The target is a bacterial Ubiquitin Mut7-C domain-containing protein, possibly a single domain of it.

Target sequence: MRVQVRLHASLRKYLPPDALDDTVVVELKPGATVADAIAALRIPPNHAKIAVVDGKQSDLEAPLEEGQQLSLFPPLAGGC

Starting antibody Fv, numbered sequentially along each chain: VH: QVQLVQSGAEVKKPGASVKVSCKASGYTFTYFRINWVRQAPGQGLEWMGWINPLSGKTNYAQKVQGRVTMTADTSTSTAYMDLRSLRSDDTAVYYCARQNVVVIKDNKEPPLVWGQGTTVTVSS VL: DIVMTQTPLSLSVTPGQPASISCKSSQSLVDSNGNTYLYWYLQKPGQPPQLLIYEGSNRASGVPDRFSGSGSGTDFTLKISRVEAEDVGIYYCMQDMYGLLTFGQGTKVEIK

All structures and effects described here come from computation, not from experiment.

## Step 1: H:Leu54 and H:Pro111

The first variant changes H:leucine 54 to phenylalanine and H:proline 111 to aspartate, and its predicted affinity rises above that of the starting design. (H: and L: mark the antibody's heavy and light chains; unprefixed residues are the target's.)

In CDR-H2, the leucine rests against Ala35, Ile38 and Pro45, and the larger ring adds Ala39 to this nonpolar set. In CDR-H3, the proline only grazes Lys29, whereas the aspartate forms a salt bridge with it. Elsewhere, H:Val103 loses contact with Lys29, and L:Tyr98 loses its backbone hydrogen bond to Pro30. Either substitution could account for the gain. Both enter the template, the best design so far, on which each step builds.

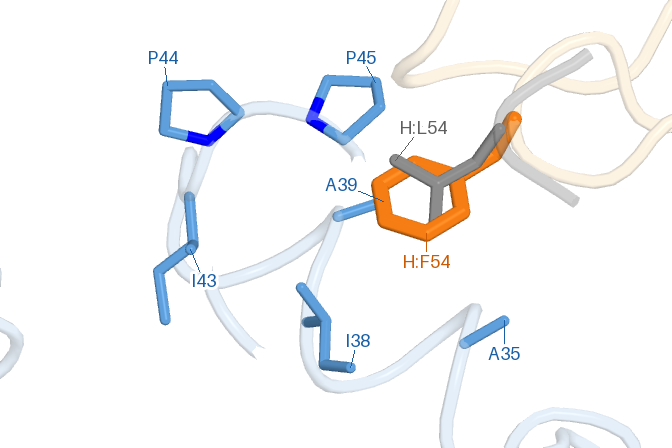
H:leucine 54 to phenylalanine, with the old side chain in gray, the new one in orange, and target residues including Ala35, Ile38, Ala39 and Pro45 in blue. The close-ups each come from a single predicted structure, whose polar contacts are dashed; the text follows the consensus of the predictions, so the two can differ.

## Step 2: H:Tyr31 and L:Tyr98

When H:tyrosine 31 to phenylalanine and L:tyrosine 98 to phenylalanine are introduced, predicted binding is essentially unchanged.

Each removes a hydroxyl. In CDR-H1, H:Phe31 gives up the hydrogen bond to the Arg42 backbone but still lies against Ala39 and Arg42, and it also meets Ile43. In CDR-L3, L:Phe98 no longer holds steady contact with Pro30. These small changes may offset one another, and the template stays as it is.

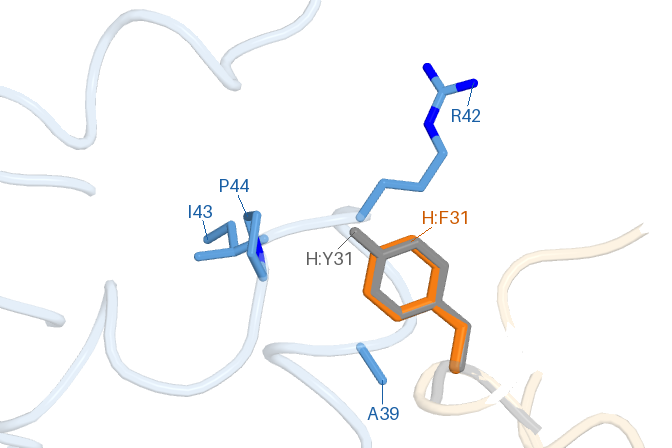
H:tyrosine 31 to phenylalanine, beside Ala39, Arg42 and Ile43.

## Step 3: H:Tyr31 and H:Val101

For predicted binding, H:tyrosine 31 to isoleucine together with H:valine 101 to aspartate is very harmful.

In the template, H:Tyr31 engages Ala39 and Arg42, while H:Val101 in CDR-H3 pairs its backbone with Lys29 and leans on Asp36. The variant cannot be placed reliably on the target, so its contacts are unknown. Repulsion between the new carboxylate and Asp36 is plausible, but cannot be separated from the loss of the tyrosine. Neither substitution is kept.

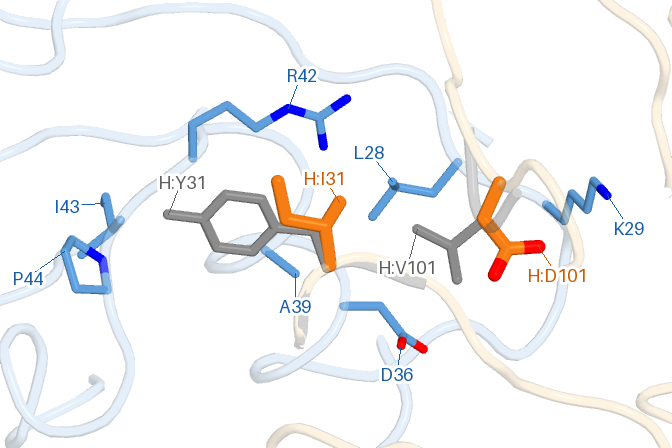
H:tyrosine 31 to isoleucine and H:valine 101 to aspartate, laid onto the template's pose near Lys29, Asp36, Ala39 and Arg42.

## Step 4: L:Gly99

Predicted affinity following L:glycine 99 to leucine turns out higher.

This CDR-L3 glycine merely brushes Pro30. Leucine reaches Lys29 and Ala32, probably filling open space beside the lysine's hydrocarbon stem and the alanine's methyl group. The two contacts lost in step 1 also return, and H:Phe54 now touches Pro44, so part of the benefit may be indirect. L:Leu99 joins the template.

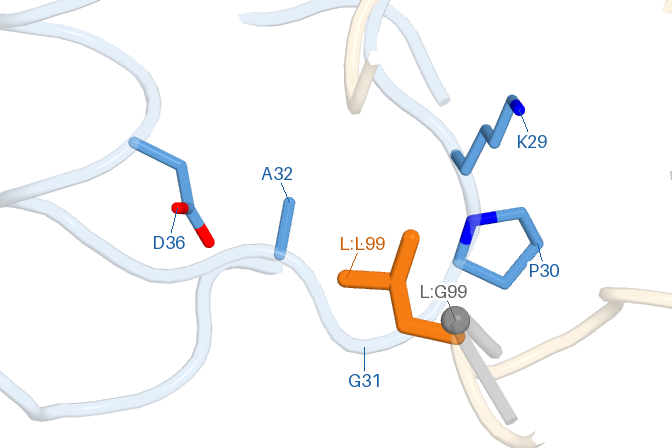
L:glycine 99 to leucine, with Lys29, Pro30 and Ala32.

## Step 5: H:Val102

The computed change in binding for H:valine 102 to serine is negligible.

The CDR-H3 valine sits against Ala40, whereas the smaller, polar serine only skims Glu27, Leu28, Lys29 and Ala40. Close packing here seems to contribute little. The template retains valine.

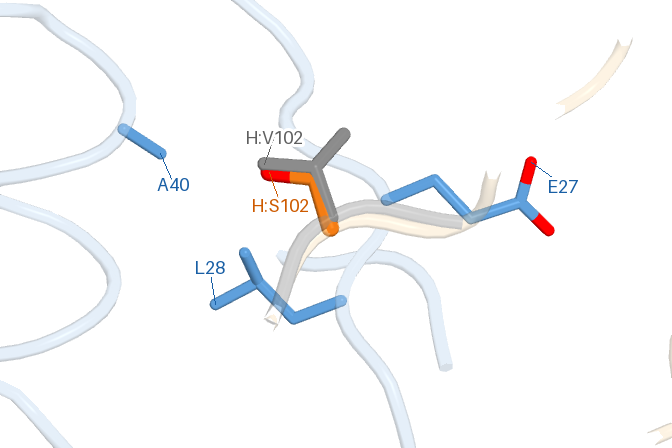
H:valine 102 to serine, near Glu27, Leu28 and Ala40.

## Step 6: H:Val101 and H:Val103

Changing H:valine 101 to arginine and H:valine 103 to serine weakens predicted affinity.

Both positions keep their backbone hydrogen bonds, to Lys29 and Glu27 respectively. The arginine stays against Asp36, forms a salt bridge with it and reaches Ala39. The serine still touches Glu27, but trades the valine's packing against Leu28 and Lys29 for a hydrogen bond to the Leu28 backbone. Between them, H:Val102 loses Ala40. Lost nonpolar contact may outweigh the new polar bonds, though neither substitution is tested alone. Both are dropped.

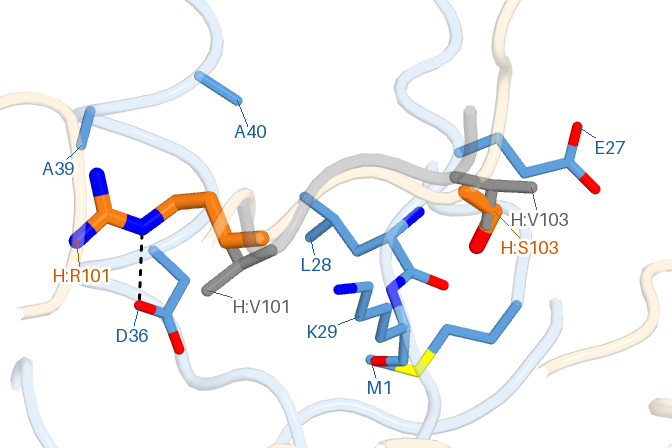
H:valine 101 to arginine and H:valine 103 to serine, with Glu27, Leu28, Lys29, Asp36 and Ala39.

## Step 7: H:Ser55 and L:Asp96

The variant with H:serine 55 to lysine and L:aspartate 96 to glutamine roughly matches the template in predicted affinity.

The CDR-H2 serine touches and hydrogen bonds to Glu61; the lysine instead lies near the like-charged Lys49. In CDR-L3, glutamine stays against Lys29 but replaces a salt bridge with a hydrogen bond. H:Phe54 also loses Pro44. These changes look unfavorable, so the contacts do not explain the tie. The template is unchanged.

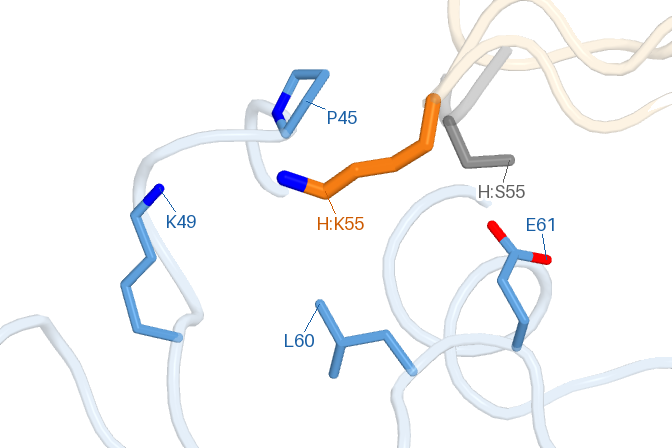
H:serine 55 to lysine, near Lys49 and Glu61.

## Step 8: H:Val102

When H:valine 102 to methionine is introduced, modelled binding stays about the same.

The longer side chain meets Ala40, as valine does, and finds no additional partner. Together with step 5, this suggests a tolerant position. Valine remains.

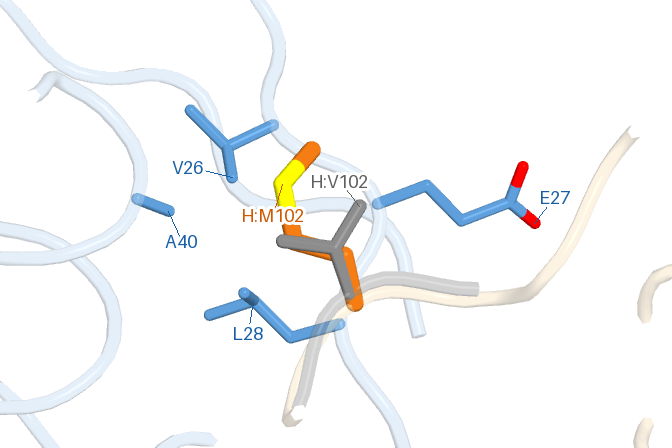
H:valine 102 to methionine, beside Val26, Glu27, Leu28 and Ala40.

## Step 9: H:Lys105

For predicted binding, H:lysine 105 to leucine is inconsequential.

This CDR-H3 lysine forms a salt bridge with Glu27 but also sits close to the positive Arg2. Leucine makes no lasting contact, so an attraction and a repulsion disappear together and may cancel. The template keeps lysine.

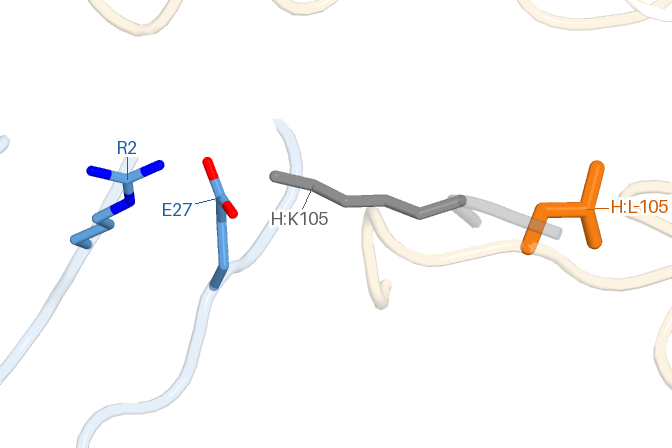
H:lysine 105 to leucine, with Arg2 and Glu27.

## Step 10: H:Glu109

Computed affinity following H:glutamate 109 to aspartate turns out essentially unchanged.

The substitution shortens a CDR-H3 side chain while preserving its charge. Neither version engages the target consistently, which probably explains the result. It is not carried forward.

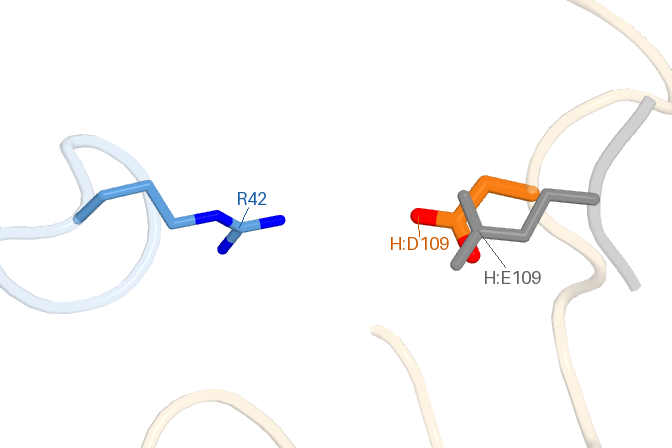
H:glutamate 109 to aspartate, shown with Arg42.

## Step 11: H:Arg33

The predicted change in binding for H:arginine 33 to lysine is close to none.

Both residues form a salt bridge from CDR-H1 to Asp36, suggesting that either positive group serves. Arginine stays in the template.

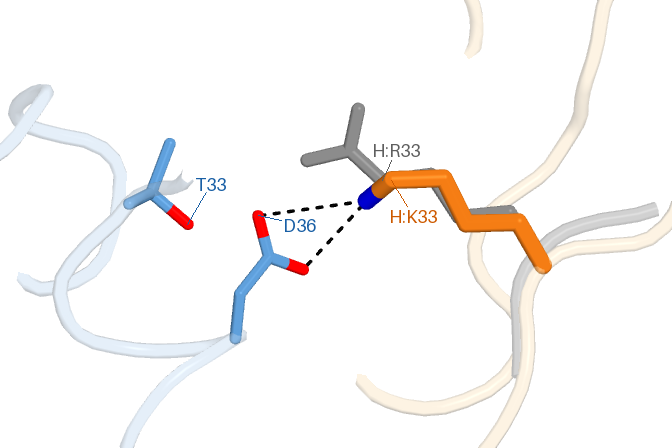
H:arginine 33 to lysine, near Thr33 and Asp36.

## Step 12: H:Lys105

Changing H:lysine 105 to histidine leaves expected affinity about where it is.

Histidine, mostly uncharged at neutral pH, replaces the Glu27 salt bridge with a hydrogen bond and removes the like-charge pairing with Arg2. As in step 9, loss and relief may balance. Lysine is retained.

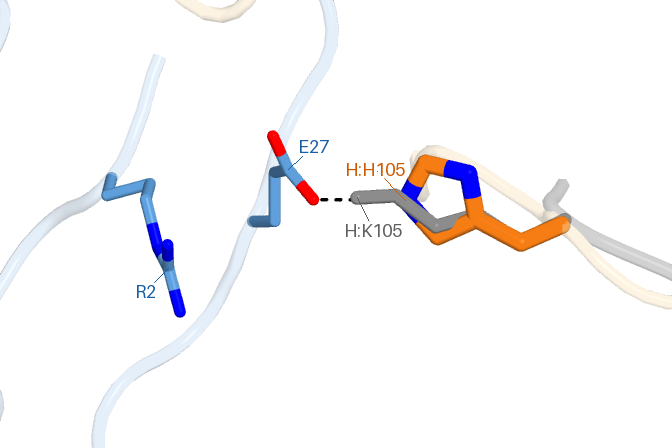
H:lysine 105 to histidine, beside Arg2 and Glu27.

## Step 13: H:Tyr31

The variant with H:tyrosine 31 to glutamate is about level with the template in predicted affinity.

In the current template, the tyrosine lies against Ala39, Arg42 and Ile43 and hydrogen bonds to the Arg42 backbone. Glutamate keeps only the packing against Arg42. Attraction between their opposite charges might compensate, although no salt bridge appears. Tyrosine stays.

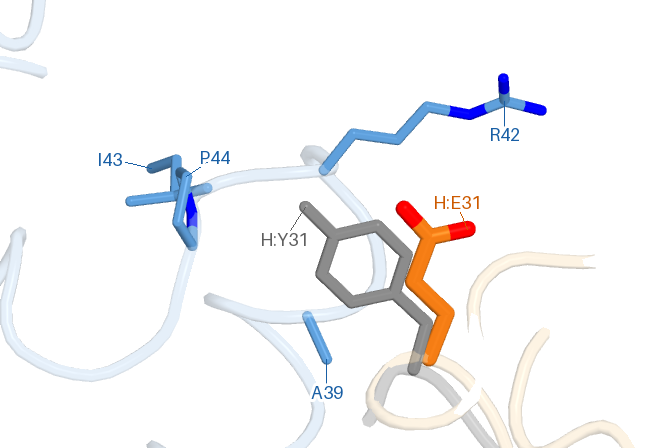
H:tyrosine 31 to glutamate, with Ala39, Arg42 and Ile43.

## Step 14: L:Tyr98

When L:tyrosine 98 to arginine is introduced, predicted binding hardly moves.

The ring's contact with Pro30 disappears, but the hydrogen bond between the two backbones survives. This fits step 2 in suggesting that the side chain matters little here. The substitution is not adopted.

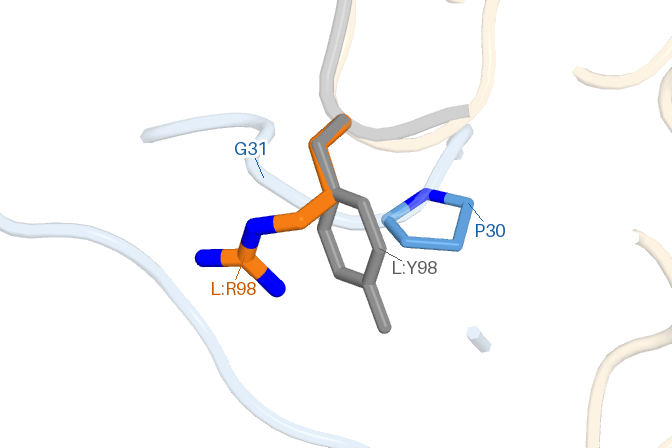
L:tyrosine 98 to arginine, near Pro30 and Gly31.

## Step 15: H:Tyr31

For modelled binding, H:tyrosine 31 to methionine is harmful.

Methionine still touches Ala39 and Arg42 but loses Ile43 and the hydrogen bond to the Arg42 backbone. Glutamate gives up those same contacts without penalty, so the cause may lie elsewhere: here H:Phe54 also loses Ala39 and Pro44, and H:Val102 loses Ala40. The template keeps tyrosine.

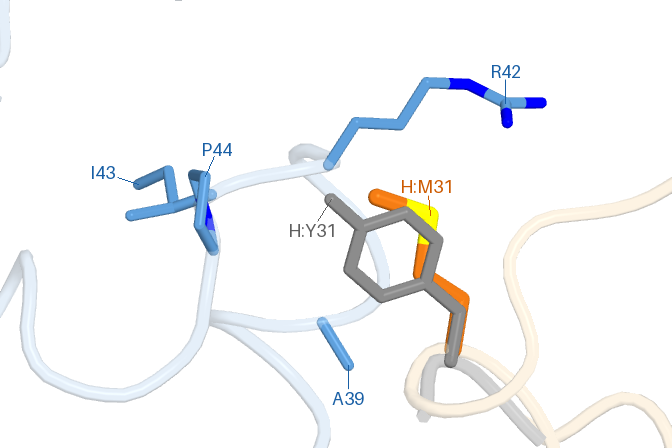
H:tyrosine 31 to methionine, beside Ala39, Arg42, Ile43 and Pro44.

## The resulting design

The best design overall is the template from step 4, carrying H:Phe54, H:Asp111 and L:Leu99. Its predicted binding is far better than that of the starting design, and its interface is modelled with confidence.

Final sequence: VH: QVQLVQSGAEVKKPGASVKVSCKASGYTFTYFRINWVRQAPGQGLEWMGWINPFSGKTNYAQKVQGRVTMTADTSTSTAYMDLRSLRSDDTAVYYCARQNVVVIKDNKEPDLVWGQGTTVTVSS VL: DIVMTQTPLSLSVTPGQPASISCKSSQSLVDSNGNTYLYWYLQKPGQPPQLLIYEGSNRASGVPDRFSGSGSGTDFTLKISRVEAEDVGIYYCMQDMYLLLTFGQGTKVEIK

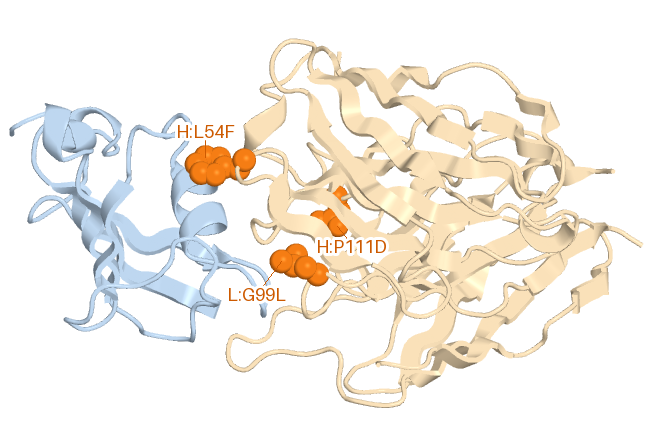
The whole final complex, with the target in pale blue, the binder in pale orange and the side chains that differ from the start as orange spheres.

## What this target wants

The predictions favor a binder that covers two regions. One is the nonpolar patch of Ala35, Ile38, Ala39, Pro44 and Pro45, met by a large hydrophobic side chain, H:Phe54. The other centers on Lys29, where H:Asp111 and L:Asp96 supply negative charge, L:Leu99 adds nonpolar bulk, and H:Val101 and H:Val103 pair with the target backbone. Only the benefit of L:Leu99 is isolated; H:Phe54 and H:Asp111 are supported as a pair.

Around these regions, the predictions allow more freedom. Lysine can replace H:Arg33 opposite Asp36, and H:Tyr31 tolerates glutamate or, in a paired substitution, phenylalanine. The replacements tried for H:Val102, H:Lys105, H:Glu109 and L:Tyr98, and jointly for H:Ser55 and L:Asp96, make little difference.

The predictions disfavor H:Met31, the combination of H:Arg101 with H:Ser103, and especially H:Ile31 with H:Asp101. They favor keeping H:Val101 and H:Val103 nonpolar and preserving the packing around H:Phe54, and they suggest that an extra salt bridge need not repay the loss of nonpolar contact.